This study concerns a winged helix-turn-helix transcriptional regulator from unclassified Streptomyces.

Target sequence: MTRSRAHDPNVCGVTAAIAVIDGKWKTALLWTLETGPRRPGEMRRMLPGLTEKVLTQALREMEEDGLVLREVHDVRPLKTVYSLTGFGRDLCAALAPLSDWGHRRLDGMAARVPVETAVRQDL

Starting binder, the first template: SETEALFERLKELAVRAGQSGDASELFDYAARVLSPEFFEIFENAVFLFWQLVVEAEEKGEELTADLLERLFDIGFADFMEEYRKAQ

The two are predicted to dock like this:
Amino acid sequence: MTRSRAHDPNVCGVTAAIAVIDGKWKTALLWTLETGPRRPGEMRRMLPGLTEKVLTQALREMEEDGLVLREVHDVRPLKTVYSLTGFGRDLCAALAPLSDWGHRRLDGMAARVPVETAVRQDL
Amino acid sequence: SETEALFERLKELAVRAGQSGDASELFDYAARVLSPEFFEIFENAVFLFWQLVVEAEEKGEELTADLLERLFDIGFADFMEEYRKAQ
């Protein structure tokens, strides 16, 4: 709970959740880790436009918020691997219905495209 | 040596990246001169270097060339050792 303090009774749970995923890349990074541990280079290649500095800053913040675990494997050559914590996986699960809602909205914005079964984003 | 010349070129480009925030030139050079195997080791070294740079910025340190050279030496230590062993 590095960035979290005791809950402010005037902050709703949704607002608190949005604060930890605020920013351009954090939800995308969560999804890259949903299918398993990844090296930073893999995550960068999966997310075109993400720079090394922004990746580093986002991962540091997510680690501070308890969403990801960083491991530096002490075998040569050194290998840095990120994975979701249990708390990070819980957040991904909580975001799944919101992602589905968002996809249905995007489908509804397309001209003359019926709202069909949305492609579900895997967590 | 050619190995040390490579390391000095990488350091120069990493220092520029630390000052500009843009590592494109560093990656372009590394992609041209490193095998795929060593490019992966290089990627991890760049990540370690950036962790040190971001940490330094958070502490309010000025990102001088001297500081960035020291951070390069720390972050790329494993890469340089592995590269030398392969020569």

All structures and binding outcomes here are computed estimates of interface quality; no experiment stands behind them.

## E43D with Q51I

Is the variant carrying both E43D and Q51I predicted to bind the target more strongly than the template?

Prediction: Yes, it appears to bind more strongly. Both positions lie on the binder's third helix. Glu43 forms salt bridges with the target's Arg44 and Arg45, and Asp43 keeps both. Gln51 rests against the target's Thr56, whereas Ile51 makes only slight contact with Thr56, Arg60 and Arg70. These contacts don't clearly explain the gain, and the two swaps can't be separated. Both enter the template.

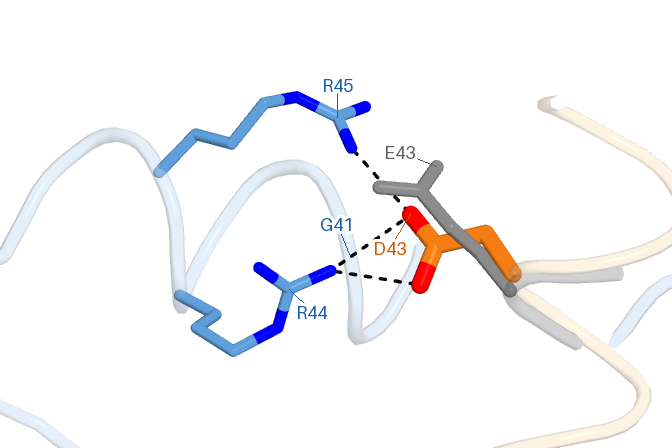
E43D in close-up, with the old side chain in gray, the new one in orange and the target's Gly41, Arg44 and Arg45 in blue. Here and below, any dashes link polar atoms that lie close in one sampled model; the text counts only contacts that most of the models share.

## F47D

Would you expect F47D to loosen this binder's hold on the target?

Prediction: No, it tightens it. Phe47, on the third helix, lies against the target's Pro40, Thr56, Leu59, Thr80 and Tyr82. Asp47 gives up most of that contact, keeping Pro40, but gains a salt bridge with the target's Arg39 and a hydrogen bond to the backbone of its Gly41. The likely reason is charge: an acid suits a neighboring arginine in a way that phenylalanine cannot. Asp47 joins the template.

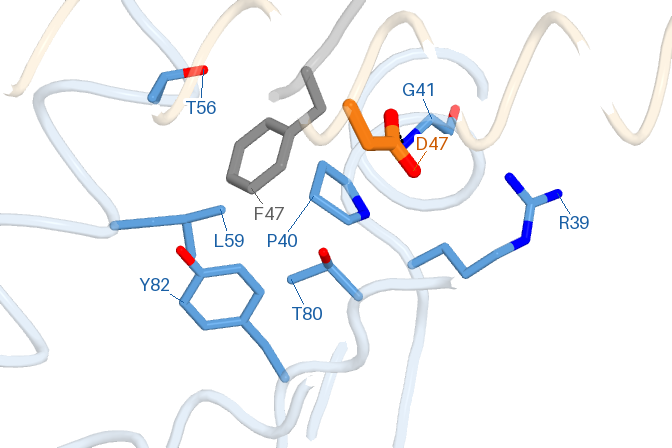
F47D in close-up, with the target's Arg39, Pro40, Gly41, Thr56, Leu59, Thr80 and Tyr82.

## D47N with E58Q

If you can, please tell me: with D47N and E58Q together, does the binder become less sticky toward the target?

Prediction: Yes, far less sticky. Asp47 loses its salt bridge with the target's Arg39 and its bond to the Gly41 backbone; Asn47 still touches Pro40 and gains a hydrogen bond to the target's Thr80. Farther along the same helix, Glu58 has a salt bridge with the target's Arg60, while Gln58 merely rests against it. Both swaps remove a negative charge that faces an arginine, which probably hurts, though the share of each is unknown. The template keeps Asp47 and Glu58.

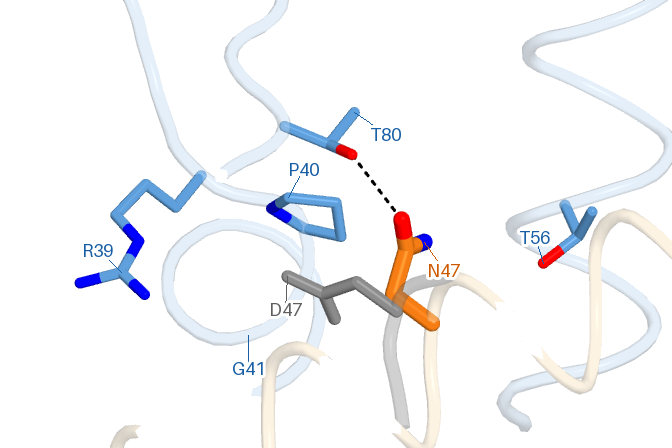
D47N in close-up, with the target's Arg39, Pro40, Gly41, Thr56 and Thr80.

## D47Y

Would D47Y tighten or loosen the grip on the target?

Prediction: Loosen it. Tyr47 touches the target's Pro40, Thr56, Leu59, Thr80 and Tyr82, and forms a hydrogen bond with that Tyr82. In exchange, the salt bridge with Arg39 and the bond to the Gly41 backbone disappear. The binder's Glu40 picks up salt bridges with the target's Arg39 and Arg45, yet the prediction still falls. The missing charge at position 47 is a plausible cause, since broad contact doesn't make up for it. The template is unchanged.

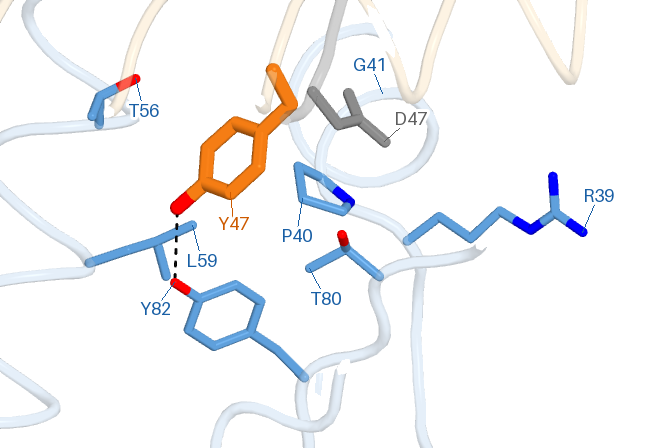
D47Y in close-up, with the target's Arg39, Pro40, Gly41, Thr56, Leu59, Thr80 and Tyr82.

## A23P with K85P

Is the variant with A23P and K85P predicted to bind the target more strongly?

Prediction: No, it appears to bind more weakly. Ala23, on the second helix, lies against the target's Glu52 and makes a hydrogen bond to it through its own backbone. Pro23 loses that bond and keeps only faint contact. Proline's backbone has less capacity for hydrogen bonding, which may account for the loss. Position 85, on the fourth helix, has no steady target contact before or after, but its part in the result is untested. Neither proline is carried forward.

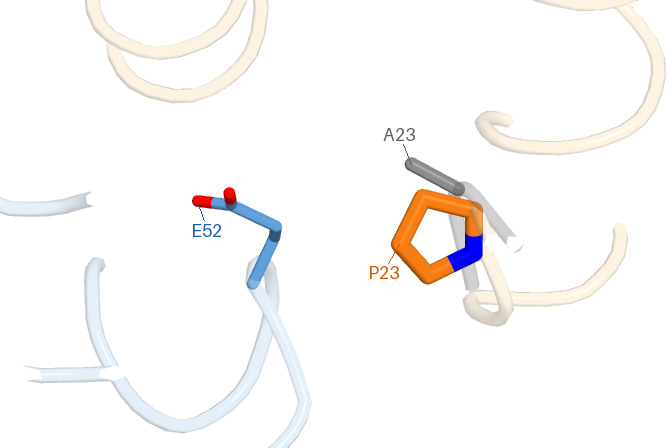
A23P in close-up, with the target's Glu52.

## D43Y

Would you expect D43Y to loosen this binder's hold on the target?

Prediction: Yes, it loosens it greatly. In the template, Asp43 holds salt bridges with the target's Arg39 and Arg45. Tyr43 has neither, and only grazes Arg44. The binder's Asp47 also loses its bond to the Gly41 backbone. New salt bridges from the binder's Glu40 to Arg39 and Glu55 to Arg60 don't rescue the prediction. The simplest inference is that this arginine-rich patch needs a negative charge at position 43, which tyrosine lacks. Asp43 stays.

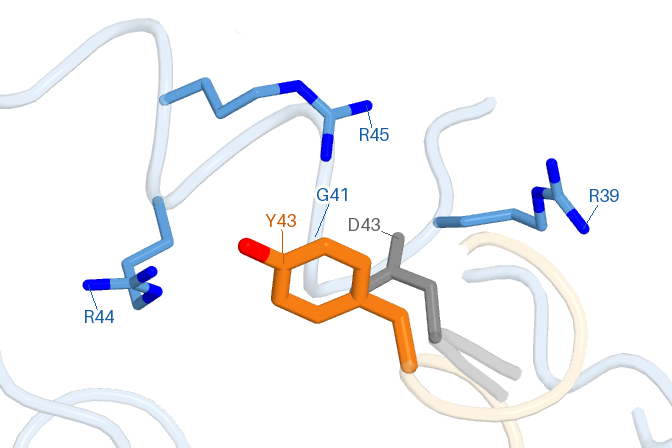
D43Y in close-up, with the target's Arg39, Gly41, Arg44 and Arg45.

## N44Y

If you can, please tell me: with the N44Y variant, does the binder become less sticky toward the target?

Prediction: No, it becomes stickier. Asn44, on the third helix, has a hydrogen bond with the target's Arg39 and rests on its Lys79. Tyr44 gives up the hydrogen bond but lies against Arg39, Pro77 and Lys79. Its larger, aromatic side chain probably covers this part of the target better than the small polar one. Tyr44 becomes part of the template.

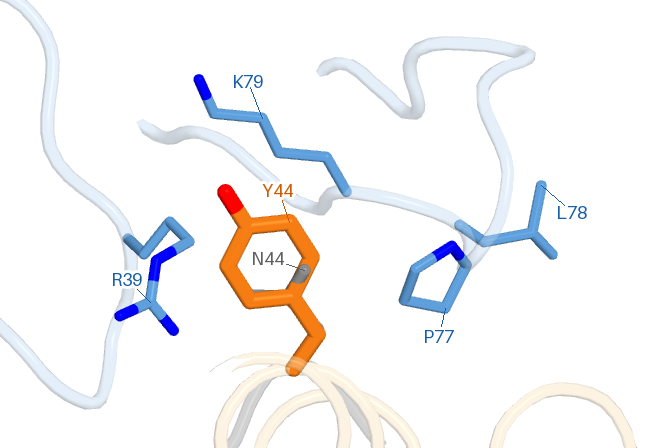
N44Y in close-up, with the target's Arg39, Pro77, Leu78 and Lys79.

## Y44D with I51T

Would Y44D and I51T together tighten or loosen the grip on the target?

Prediction: Loosen it, by a wide margin. Asp44 forms a salt bridge with the target's Arg39 and still touches Lys79, but contact with Pro77 is gone. Ile51 rests on the target's Arg70 and Thr80; Thr51 has only slight contact with Thr56, Arg60 and Arg70. The binder's Asp43 also loses its salt bridge with Arg39, so the new acid may add little charge pairing overall. The two swaps can't be told apart, and the template retains Tyr44 and Ile51.

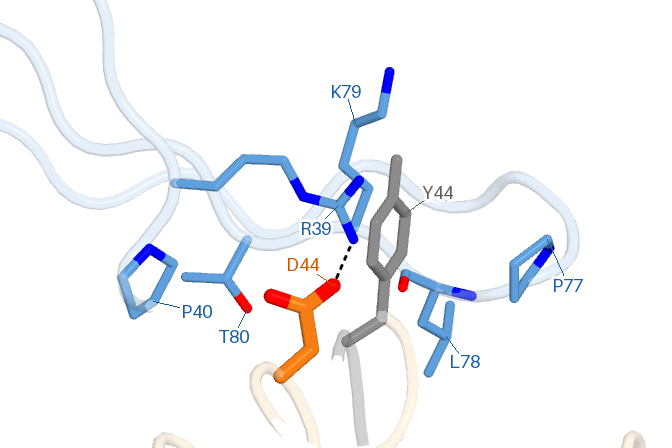
Y44D in close-up, with the target's Arg39, Pro40, Pro77, Leu78, Lys79 and Thr80.

## L48Y

Is the L48Y variant predicted to bind the target more strongly?

Prediction: No, it appears comparable. Leu48 sits on the third helix with only marginal contact to the target's Leu78. Tyr48 rests on that leucine more fully, but the added contact brings no predicted benefit, and the contacts don't say why. Leu48 remains in the template.

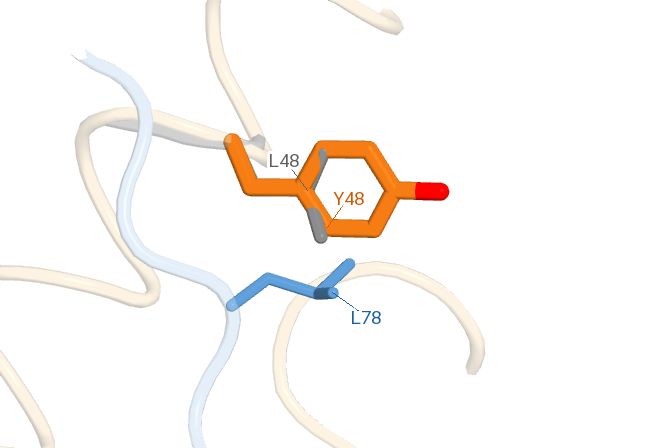
L48Y in close-up, with the target's Leu78.

## L26F

Would you expect L26F to loosen this binder's hold on the target?

Prediction: No, the hold is essentially unchanged. Position 26 is on the second helix, and neither Leu26 nor Phe26 has a steady contact with the target. A larger aromatic side chain that doesn't reach the target would have little direct effect on the interface. The template keeps Leu26.

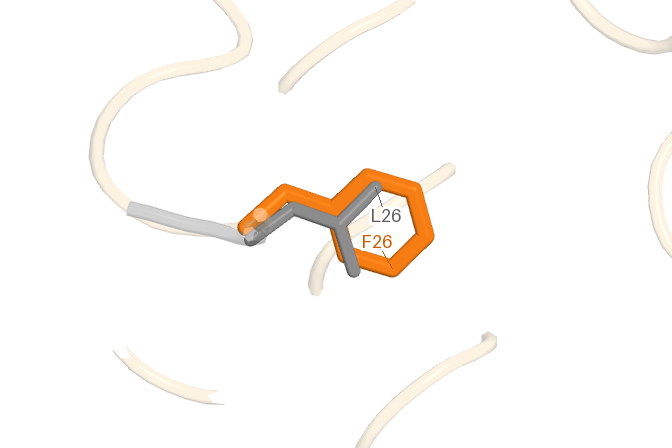
L26F in close-up, with no target residue near enough to be drawn.

## A31R

If you can, please tell me: with the A31R variant, does the binder become less sticky toward the target?

Prediction: No, about equally sticky. Ala31 is also on the second helix and has no steady target contact; Arg31 has none either. The added positive charge probably matters little because it meets no partner on the target. Ala31 stays in the template.

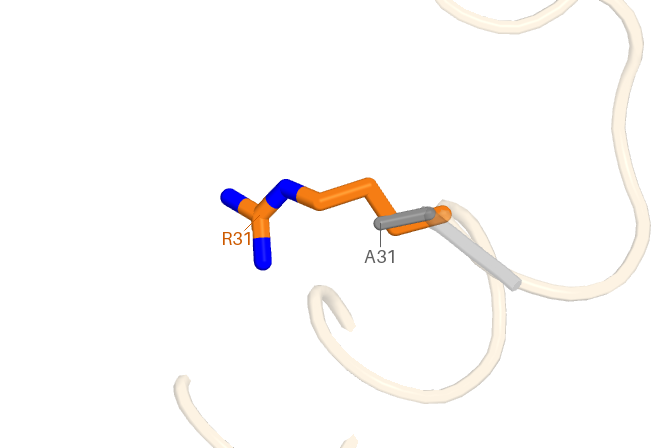
A31R in close-up, with no target residue near enough to be drawn.

## F27E with W50F

Would F27E and W50F together tighten or loosen the grip on the target?

Prediction: Neither, likely. Phe27, on the second helix, lies against the target's Arg44 and Glu52. Glu27 forms a salt bridge with Arg44 but brings its negative charge close to that of Glu52, so gain and cost may offset. On the third helix, Trp50 touches the target's Glu52, Lys53 and Thr56; the smaller Phe50 keeps the first two. Only the combined effect is known, and the template keeps Phe27 and Trp50.

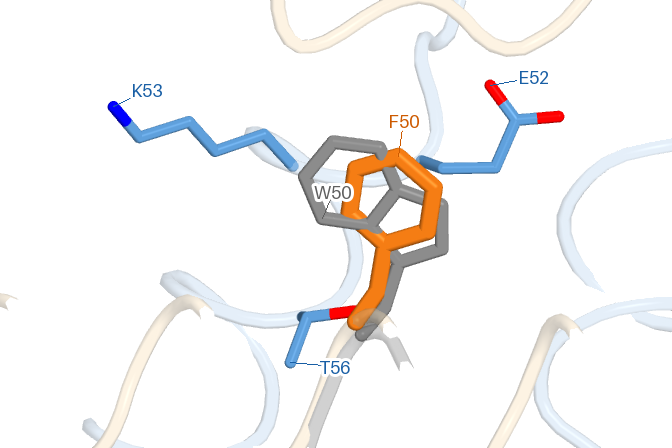
W50F in close-up, with the target's Glu52, Lys53 and Thr56.

## D47Y beside Tyr44

D47Y returns, now on a template that has Tyr44 instead of Asn44. Is this variant predicted to bind the target more strongly?

Prediction: No, it appears to bind far more weakly. Asp47 again provides the salt bridge with the target's Arg39, the bond to the Gly41 backbone and contact with Pro40. With Tyr47, the model gives no trustworthy placement, so its new contacts can't be read. Loss of the charge facing Arg39 is again a reasonable suspect, but why the drop is larger beside Tyr44 is unclear. Asp47 stays.

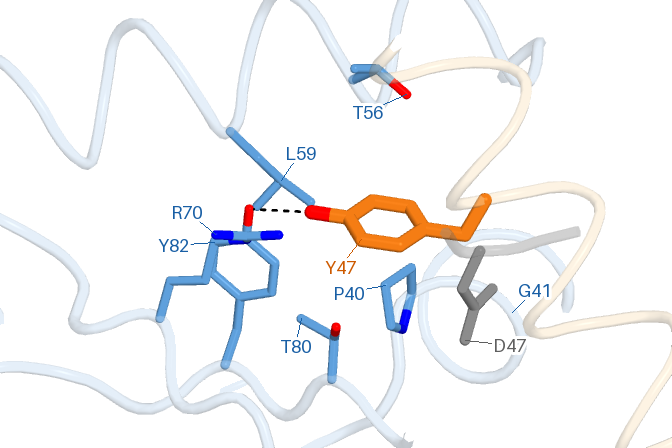
D47Y in close-up on the Tyr44 template, with the target's Pro40, Gly41, Thr56, Leu59, Arg70, Thr80 and Tyr82.

## E57R with E81R

Would you expect E57R and E81R together to loosen this binder's hold on the target?

Prediction: Yes, it loosens it severely. Glu57, on the third helix, has a salt bridge with the target's Lys53; Glu81, on the fourth, has one with its Arg76. The variant yields no reliable placement, so no new contacts can be described. Each swap puts a positive charge where a negative one had faced a positive target residue, and repulsion is the likely problem. The pair doesn't show which swap matters more. Both glutamates remain.

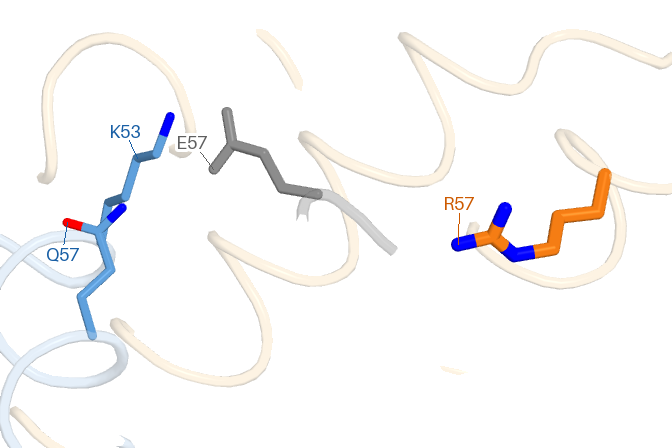
E57R in close-up, with the variant laid onto the earlier design's pose and the target's Lys53 and Gln57 shown.

## L48Y with T64S

If you can, please tell me: with L48Y and T64S together, does the binder become less sticky toward the target?

Prediction: No, about equally sticky. Tyr48 again rests on the target's Leu78 more fully than Leu48 does, and again no advantage is predicted. Position 64 is in a loop without steady target contact, whether threonine or the similarly small, polar serine is there. The template is left as it was.

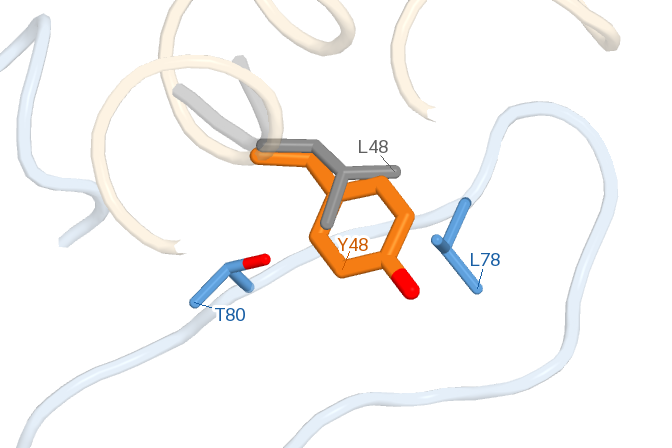
L48Y in close-up, from the variant that also has T64S, with the target's Leu78 and Thr80.

## D43N with L63I

Would D43N and L63I together tighten or loosen the grip on the target?

Prediction: Loosen it. Asp43 has salt bridges with the target's Arg39 and Arg45, while the uncharged Asn43 only skims both. In a loop, Leu63 has a faint contact with the target's Lys53 that Ile63 lacks. Losing the charge at position 43 is the likelier cause, but the pairing leaves room for doubt. The template keeps Asp43 and Leu63.

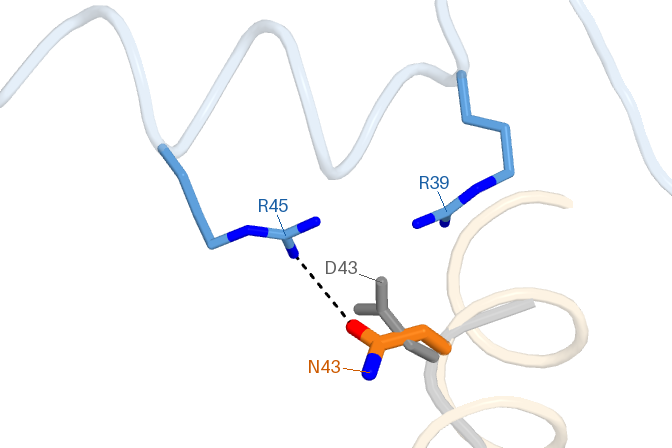
D43N in close-up, with the target's Arg39 and Arg45.

## The final design

The overall best is the template with E43D, N44Y, F47D and Q51I. It is predicted to bind far better than the starting binder.

Final binder: SETEALFERLKELAVRAGQSGDASELFDYAARVLSPEFFEIFDYAVDLFWILVVEAEEKGEELTADLLERLFDIGFADFMEEYRKAQ

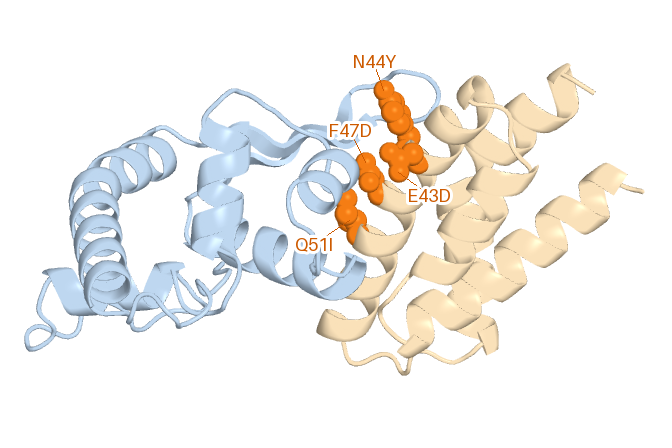
The whole final complex, with the target in pale blue, the binder in pale orange and the side chains that differ from the start as orange spheres.

## What this target wants from a binder

The predictions favor a third helix with acids facing the target's basic residues. Position 43 wants a negative charge near Arg39 and Arg45: tyrosine there is predicted to be much worse, and asparagine, tested alongside L63I, worse. Position 47 favors aspartate, beside Arg39 and Gly41, over phenylalanine or tyrosine, even though those aromatics touch more of the target. Asparagine also fares badly there, but only in company with E58Q.

Position 44 favors a broad aromatic side chain against Arg39, Pro77 and Lys79. Tyrosine is predicted to beat asparagine; aspartate does poorly, though it was tested together with I51T. Isoleucine at 51 belongs to the best design, but its own contribution was never isolated.

Glutamates at 57, 58 and 81 pair with Lys53, Arg60 and Arg76, and are best kept. Reversing the charge at 57 and 81 together is predicted to be very damaging. Proline at 23 is also best avoided, since Ala23's backbone bonds to Glu52, although that evidence comes with K85P.

Positions 26, 31 and 48 look tolerant of the swaps tried, so they offer freedom rather than an obvious route to tighter predicted binding. The broader lesson is to match charge first and not to assume that more contact means a better predicted interface.